User: How can a binder grip a site that mixes small nonpolar side chains with aromatic rings and acidic groups? My target is a bacterial HIRAN domain-containing protein.

Target sequence: MYEPSRVLLSFHIAGFQYADGALVLGDLKAGDKLTLCAERDNPHDPEAVAIYYGKTKLGYVPGNEVGPLSLMMYYGHEDVFEARVQQVAPERSPWHQVRVGLYVVDAR

Starting minibinder, 76 residues: NKEEKKLEKEIEKIKKKYKKMVEKGEDVSLEAVYKVIQKLEKLIKKYEKDPELSKLVQVLKTYKMWFEDLLERMKQ

In silico complex, binder last:
């Protein structure tokens, strides 16, 4: 049994309205797994962490949340957490349509 | 199929247009946004009864809502 009470971070995807999420919004469901990708070669923000659904880029982890996450990924500690869709609200403004939870995958 | 590929190309054009309009901000006219919304409405109506295109029709509906949101923000 997976317990959502072990959430590390929860946020709306930054830049969702500028990425490709409209292509997959109808497919997204709460609990769907997401992939995080550190963009170390990003000239505007080397701490940037992109969020993907399969091959589709959804946006970024917000800048005010990303520092510790980017550091953990730099040192190869991605395996202690997983990103999942927490909420999908297609009726809201684009920047509020998808909420992501970052959950601890601890002791398992 | 030929219709699916045609619609996919239309969606790609709409995606690029949305990104450009949001990036330009104040340089975008209300009329230009209205025209895209009208095009989306025509595409949705044309394909909404085809169950094999239902996913792509949903994408069109999502973009229509995104352009409507853009239009509303421009009126402020």
């Amino acid at each position: 049994m997976y317990e959502p009470s072990r959430v590390l971070l929860s946020f709306h995807i930054a830049g969702f309205q500028y990425a490709d999420g409209a292509l997959v919004l109808g497919d997204l469901k709460a609990g769907d797994k997401l992939t995080l990708c550190a963009e170390r070669d990003n000239p505007h923000d080397p701490e940037a962490v992109a969020i993907y659904y399969g091959k589709t880029k959804l946006g970024y982890v917000p800048g005010n949340e990303v520092g510790p996450l980017s550091l953990m990924m730099y040192y190869g500690h991605e395996d202690v957490f997983e990103a999942r869709v927490q909420q999908v609200a297609p009726e809201r403004s684009p920047w509020h349509q998808v909420r992501v939870g970052l959950y601890v995958v601890d002791a398992r | 199929n030929k219709e699916e590929k045609k619609l996919e190309k239309e969606i790609e054009k709409i995606k690029k247009k949305y990104k450009k309009m949001v990036e330009k901000g104040e340089d975008v006219s209300l009329e230009a946004v209205y025209k895209v919304i009208q095009k989306l409405e025509k595409l949705i109506k044309k394909y909404e009864k085809d169950p094999e295109l239902s996913k792509l029709v949903q994408v069109l509906k999502t973009y229509k809502m995104w352009f409507e949101d853009l239009l509303e923000r421009m009126k402020q």

Advisor: It must cover nonpolar surface while giving polar groups partners to replace water. Here, binder helices 1 and 3 face a largely helical stretch of the target, Phe16 to Asp27, and a loop, Pro90 to Gln97. All structures and binding effects are computed, and would need confirming by experiment.

User: The first round swaps in V22W and W66N. Binder Val22 touches target Tyr18, while Trp66 lies against target Phe16, Gln17, Gly21, Ala22 and Pro94 and hydrogen-bonds to Gln97. What happens to affinity?

Advisor: Predicted affinity falls sharply, and no reliable binding arrangement emerges. Asparagine probably cannot replace the broad ring bridging both target segments, though added bulk at binder position 22 may also hurt.

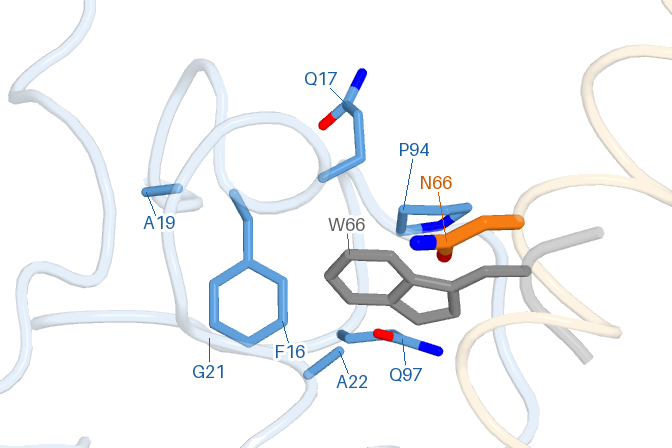
W66N near target Phe16, Gln17, Ala22, Pro94 and Gln97, with the old side chain gray, the new one orange and target residues blue. Only one of the repeated predictions is pictured each time, with dashes for its possible hydrogen bonds; some don't hold up in repeat predictions, and the text doesn't count them.

User: Binder Val59 touches target Leu23, and Tyr63 touches target Ala22. Are V59R and Y63N likely to reinforce the interaction?

Advisor: No, they are predicted to undermine it severely, leaving the binder's placement uncertain. Charged and polar replacements may both suit this nonpolar patch poorly.

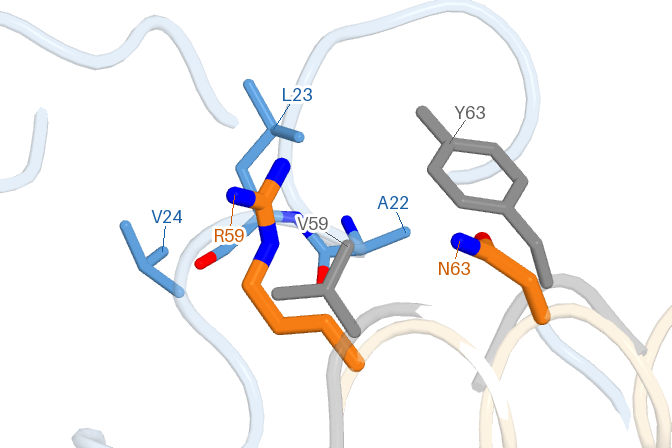
V59R and Y63N overlaid on the earlier pose, near target Ala22, Leu23 and Val24.

User: Binder Gln58 grazes target Gly26, and Arg73 rests on target Trp95. Would Q58S with R73K raise or lower binding?

Advisor: Neither; expected binding is about the same. Serine still grazes the glycine, and lysine, also long and positive, keeps the tryptophan contact.

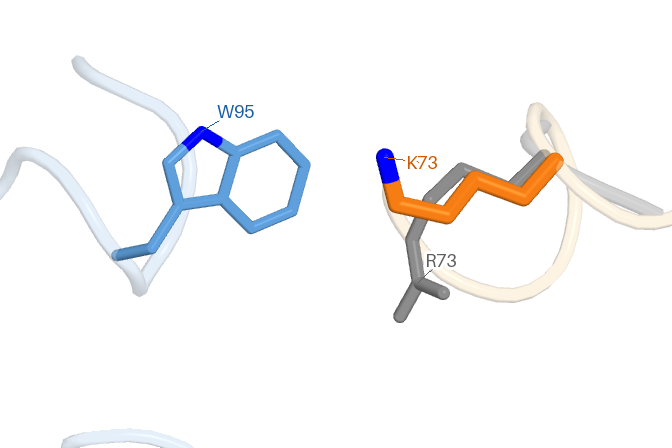
R73K beside target Trp95.

User: Do Q58H and T62I compromise recognition? Binder Gln58 skims target Gly26, and Thr62 sits against target Ala22.

Advisor: Yes, predicted recognition suffers. His58 remains peripheral and Ile62 adds target Leu25, but binder Lys19 loses its salt bridge to target Asp20. The larger isoleucine may shift the binder, though its effect is not isolated.

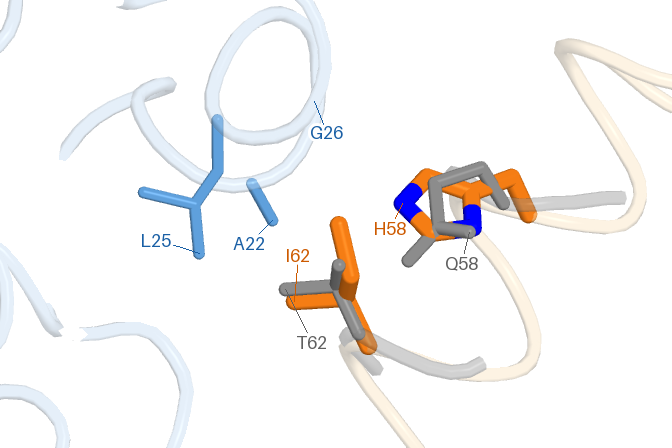
T62I and Q58H near target Ala22, Leu25 and Gly26.

User: What do K19R and R73K do to affinity? Binder Lys19 pairs with target Asp20, and Arg73 leans on target Trp95.

Advisor: They leave predicted affinity about level. Both contacts survive, and Arg19 hydrogen-bonds to the backbone of target Tyr18. Binder Trp66 adds packing against target Gln97, while Asp69 shifts its packing from target Trp95 to Ser93. Conserving both charges may explain the tolerance.

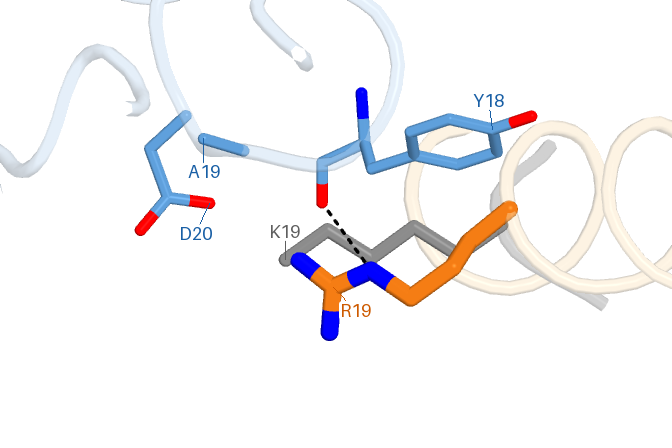
K19R near target Tyr18, Ala19 and Asp20.

User: Is K19L alone likely to reinforce the interaction, given that lysine's salt bridge to target Asp20?

Advisor: No, the modelled interaction is about as strong. Leu19 rests against target Tyr18 instead, so either the bridge contributes little or nonpolar contact compensates.

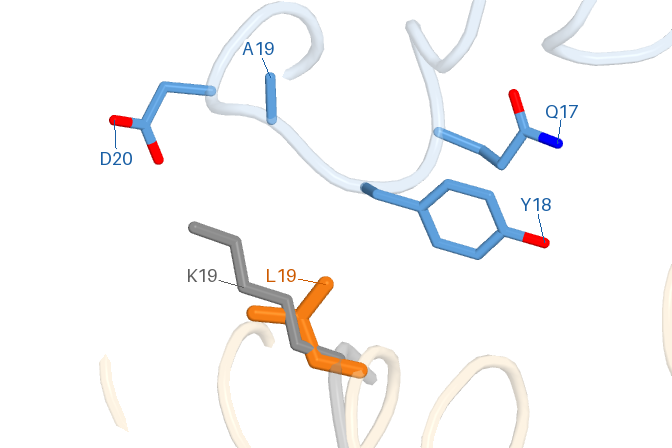
K19L beside target Gln17 through Asp20.

User: Binder Val59 meets target Leu23, and Thr62 meets target Ala22. Would V59I with T62I raise or lower binding?

Advisor: Lower it, by prediction. Those contacts persist and Ile62 reaches target Leu25, but binder Lys19 again loses target Asp20. Both rounds containing T62I share this pattern, which casts suspicion on it without proving it responsible.

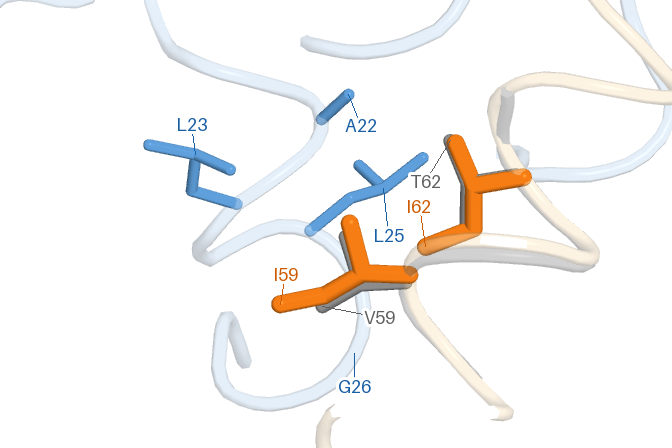
T62I and V59I near target Ala22, Leu23, Leu25 and Gly26.

User: Binder Lys15 forms a salt bridge with target Asp20; Asp69 hydrogen-bonds to target Ser93 and touches Pro94 and Trp95. Do K15E and D69E compromise recognition?

Advisor: Yes, severely in the prediction, with no dependable pose. Glu15 plausibly repels target Asp20, although the longer acid at binder position 69 could also fit poorly.

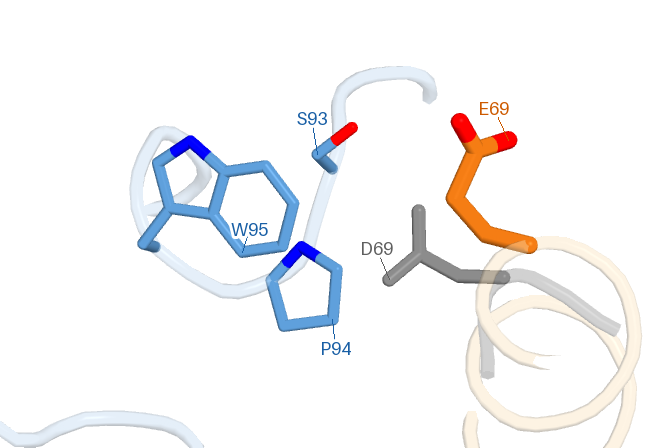
D69E overlaid on the earlier pose, near target Ser93, Pro94 and Trp95.

User: What does V59M alone do to affinity, replacing the valine against target Leu23?

Advisor: It greatly reduces predicted affinity, and the binder finds no convincing position. Methionine is also nonpolar, so its length or shape is the likely problem.

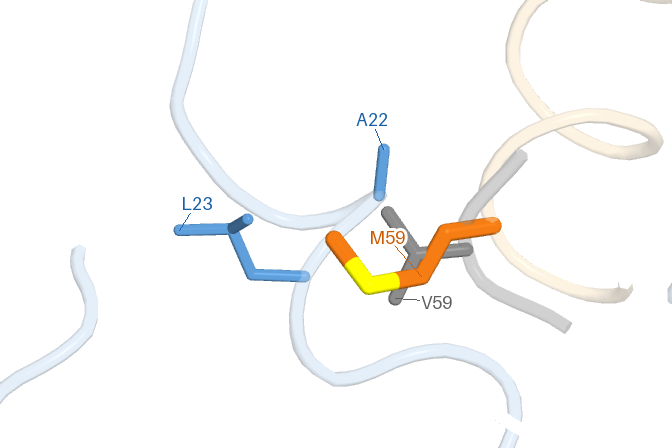
V59M beside target Ala22 and Leu23.

User: Binder Thr62 contacts target Ala22, while Met65 brushes target Pro90, Arg92 and Gln97. Are T62M and M65Q likely to reinforce the interaction?

Advisor: No, it is expected to weaken greatly. Without a trustworthy pose, crowding at position 62 and added polarity at 65 are only candidate explanations. The starting design remains the running best.

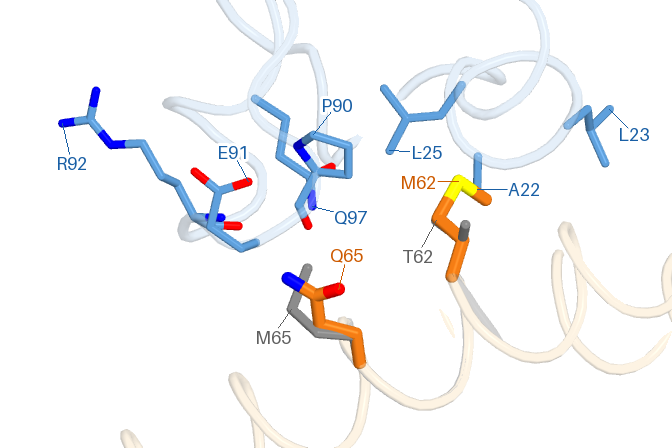
T62M and M65Q overlaid on the earlier pose, near target Ala22, Leu25, Pro90, Arg92 and Gln97.

User: Would Q58I with V59T raise or lower binding? Binder Gln58 only skims target Gly26, and Val59 touches target Leu23.

Advisor: Raise it, by prediction, making this the running best. Ile58 covers target Leu25 and Gly26. Thr59 nestles against target Ala22 and Leu23 and hydrogen-bonds to the Ala22 backbone. Threonine offers a hydroxyl at roughly valine's size, while isoleucine adds nonpolar surface; either or both could help.

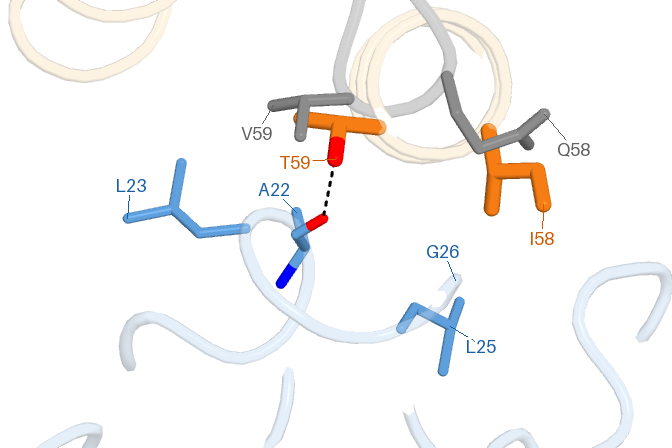
V59T and Q58I near target Ala22, Leu23, Leu25 and Gly26.

User: On that design, do T59I and R73Y compromise recognition? Binder Thr59 holds target Ala22 and Leu23, and Arg73 now just brushes target Gln17 and Trp95.

Advisor: Yes, modelled recognition declines. Ile59 keeps target Leu23 but lacks the hydrogen bond, a plausible cost, and Tyr73 finds no lasting partner. Binder Lys55 and Ile58 lose packing against target Asp27 and Leu25, respectively. The binder's own Tyr18 also loses a hydrogen bond to the backbone of target Gln17.

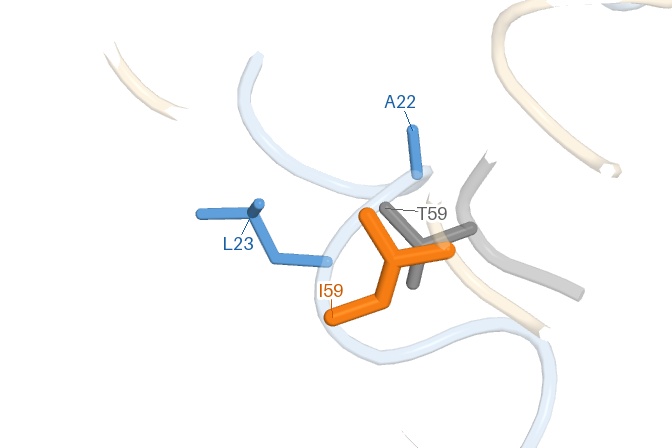
T59I beside target Ala22 and Leu23.

User: Binder Ile58 covers target Leu25 and Gly26, and Met65 now touches target Glu91. What do I58F and M65Y do to affinity?

Advisor: Computed affinity drops steeply. Phe58 keeps the same partners, and Tyr65 touches target Glu91 and Arg92, hydrogen-bonding to the Glu91 backbone. However, binder Tyr18 loses its bond to target Gln17. The bulky rings may disturb the wider fit, though the contacts hardly explain so large a drop.

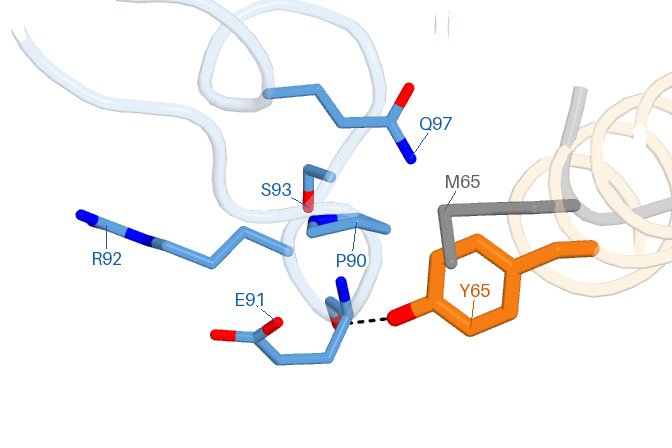
M65Y near target Pro90 through Ser93 and Gln97.

User: Binder Asp50 lies in a loop without steady target contact. Is D50N likely to reinforce the interaction?

Advisor: No, it is predicted to stay much as it is. Asn50 also has no regular partner, so this charge probably matters little.

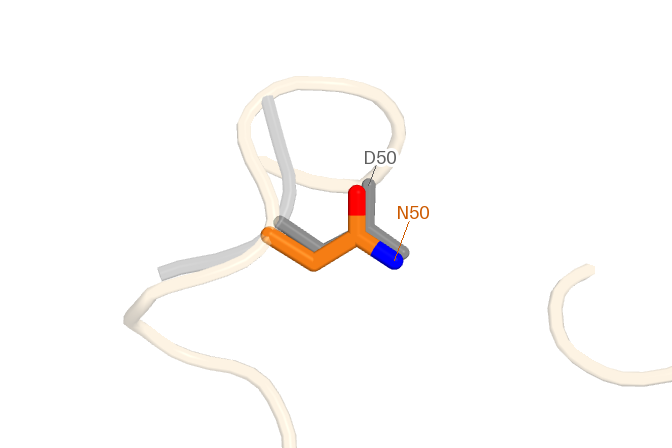
D50N, with no target residue close enough to show.

User: Binder Ile11 grazes target Leu23, and Val22 touches target Tyr18. Relative to the running best, would I11R with V22T raise or lower binding?

Advisor: Lower binding is expected. Arg11 lies against target Leu23 and Thr22 keeps the ring contact, but binder Tyr18 loses its bond to target Gln17, and Ile58 loses target Leu25. A hydroxyl may suit the aromatic contact poorly, or arginine may displace the helix.

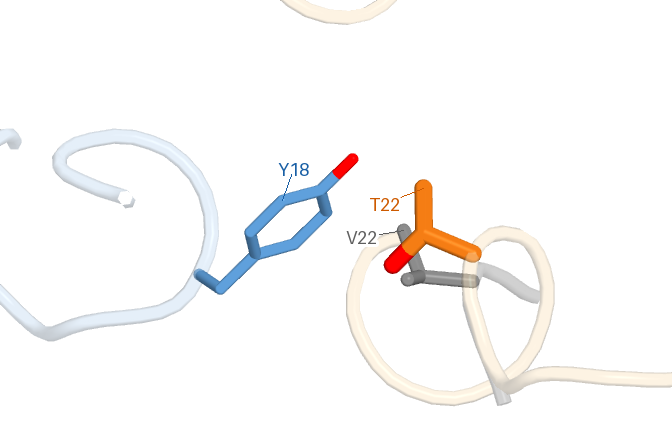
V22T beside target Tyr18.

User: Does M65L compromise recognition, replacing the methionine against target Glu91?

Advisor: No, predicted recognition improves, and this swap joins the running best. Leu65 touches the same residue, so the contacts do not explain the gain. Perhaps the less flexible leucine costs less to hold in place.

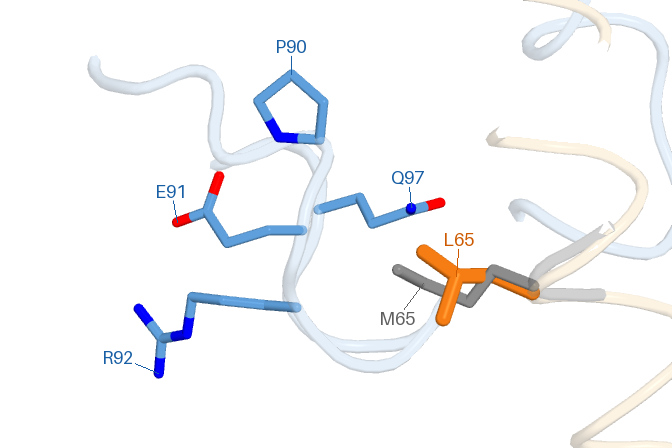
M65L near target Pro90, Glu91, Arg92 and Gln97.

User: Binder Lys15 now rests on target Leu23, and Val22 on target Tyr18. What do K15R and V22I do to affinity?

Advisor: They raise predicted affinity, and both carry forward. Arg15 keeps target Leu23 and adds a salt bridge to Asp20. Ile22 stays on target Tyr18, while binder Asp69 loses packing against target Pro94 and Trp95. Arginine's reach, isoleucine's extra nonpolar surface, or both may account for the gain.

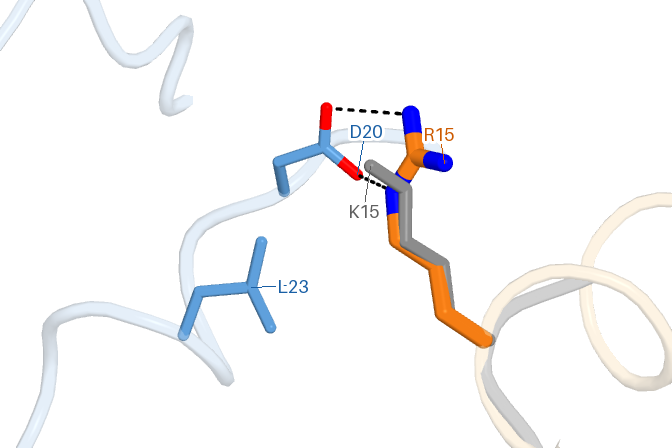
K15R beside target Asp20 and Leu23.

User: Neither binder Lys19 nor its loop residue Ser29 now has a steady target partner. Are K19F and S29T likely to reinforce the interaction?

Advisor: No, computed binding barely moves. Phe19 meets target Tyr18 and Ala19, binder Tyr63 gains target Leu23, and Thr29 stays unengaged. Why the added contacts bring no benefit is unclear.

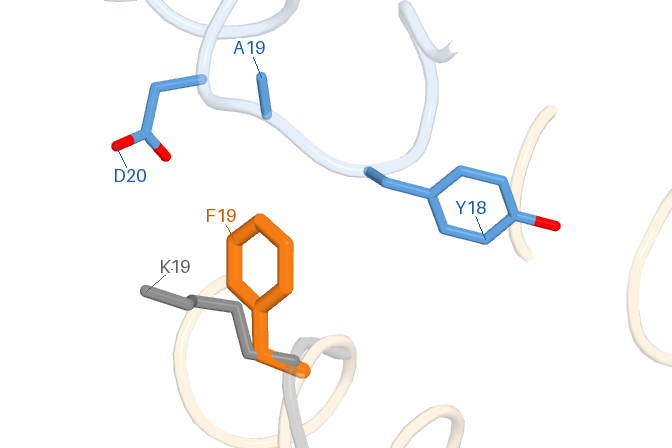
K19F near target Tyr18, Ala19 and Asp20.

User: Binder Lys55 touches target Gly26 and Asp27, forming a salt bridge with the latter, while Asp69 skims target Trp95. Would K55N with D69Y raise or lower binding?

Advisor: Neither, by prediction, so the running best stands. Asn55 keeps target Gly26 and hydrogen-bonds to Asp27, and Tyr69 settles against target Trp95. Binder Arg73 gains a hydrogen bond to target Tyr18, while Leu65 loses a contact with target Pro94. Gains and losses may cancel.

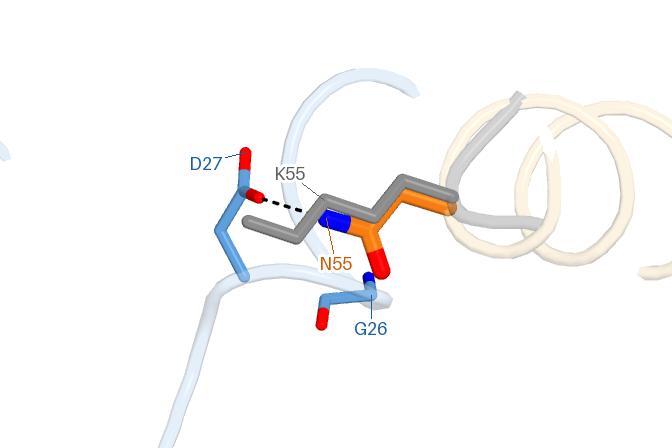
K55N beside target Gly26 and Asp27.

User: Which design is best overall?

Advisor: The one carrying K15R, V22I, Q58I, V59T and M65L, which is predicted to bind far better than the start.

Final sequence: NKEEKKLEKEIEKIRKKYKKMIEKGEDVSLEAVYKVIQKLEKLIKKYEKDPELSKLVITLKTYKLWFEDLLERMKQ

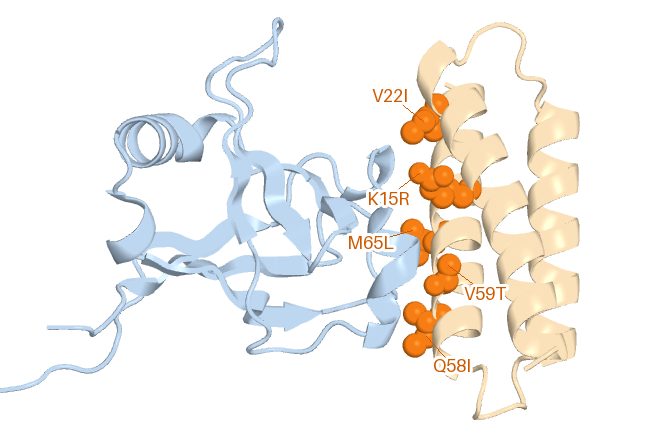
The final complex, with the target pale blue, the binder pale orange and side chains that differ from the start as orange spheres.

User: So what does this target want from a binder?

Advisor: The predictions favor a close-fitting helix 3. Binder Trp66 spans target Phe16, Gln17, Ala22 and Pro94 and bonds to Gln97, while Tyr63 covers target Ala22; neither ring is tested alone. Compact threonines suit binder positions 59 and 62, with Thr59 bonding to the target backbone. Medium aliphatic side chains suit the flanks: Ile58 over target Leu25 and Gly26, and Leu65 against target Pro94.

On helix 1, they favor Arg15 beside target Asp20 and Leu23, together with Ile22 on target Tyr18, while the binder's Tyr18 keeps its bond to target Gln17. Binder Lys55 pairs with target Asp27, though this position, like 19 and 73, tolerates some change.

They argue against methionine at binder position 59 and, less certainly because the swaps come in pairs, against enlarging 62, placing rings at both 58 and 65, putting an acid at 15, or trading the aromatics at 63 and 66 for small polar side chains.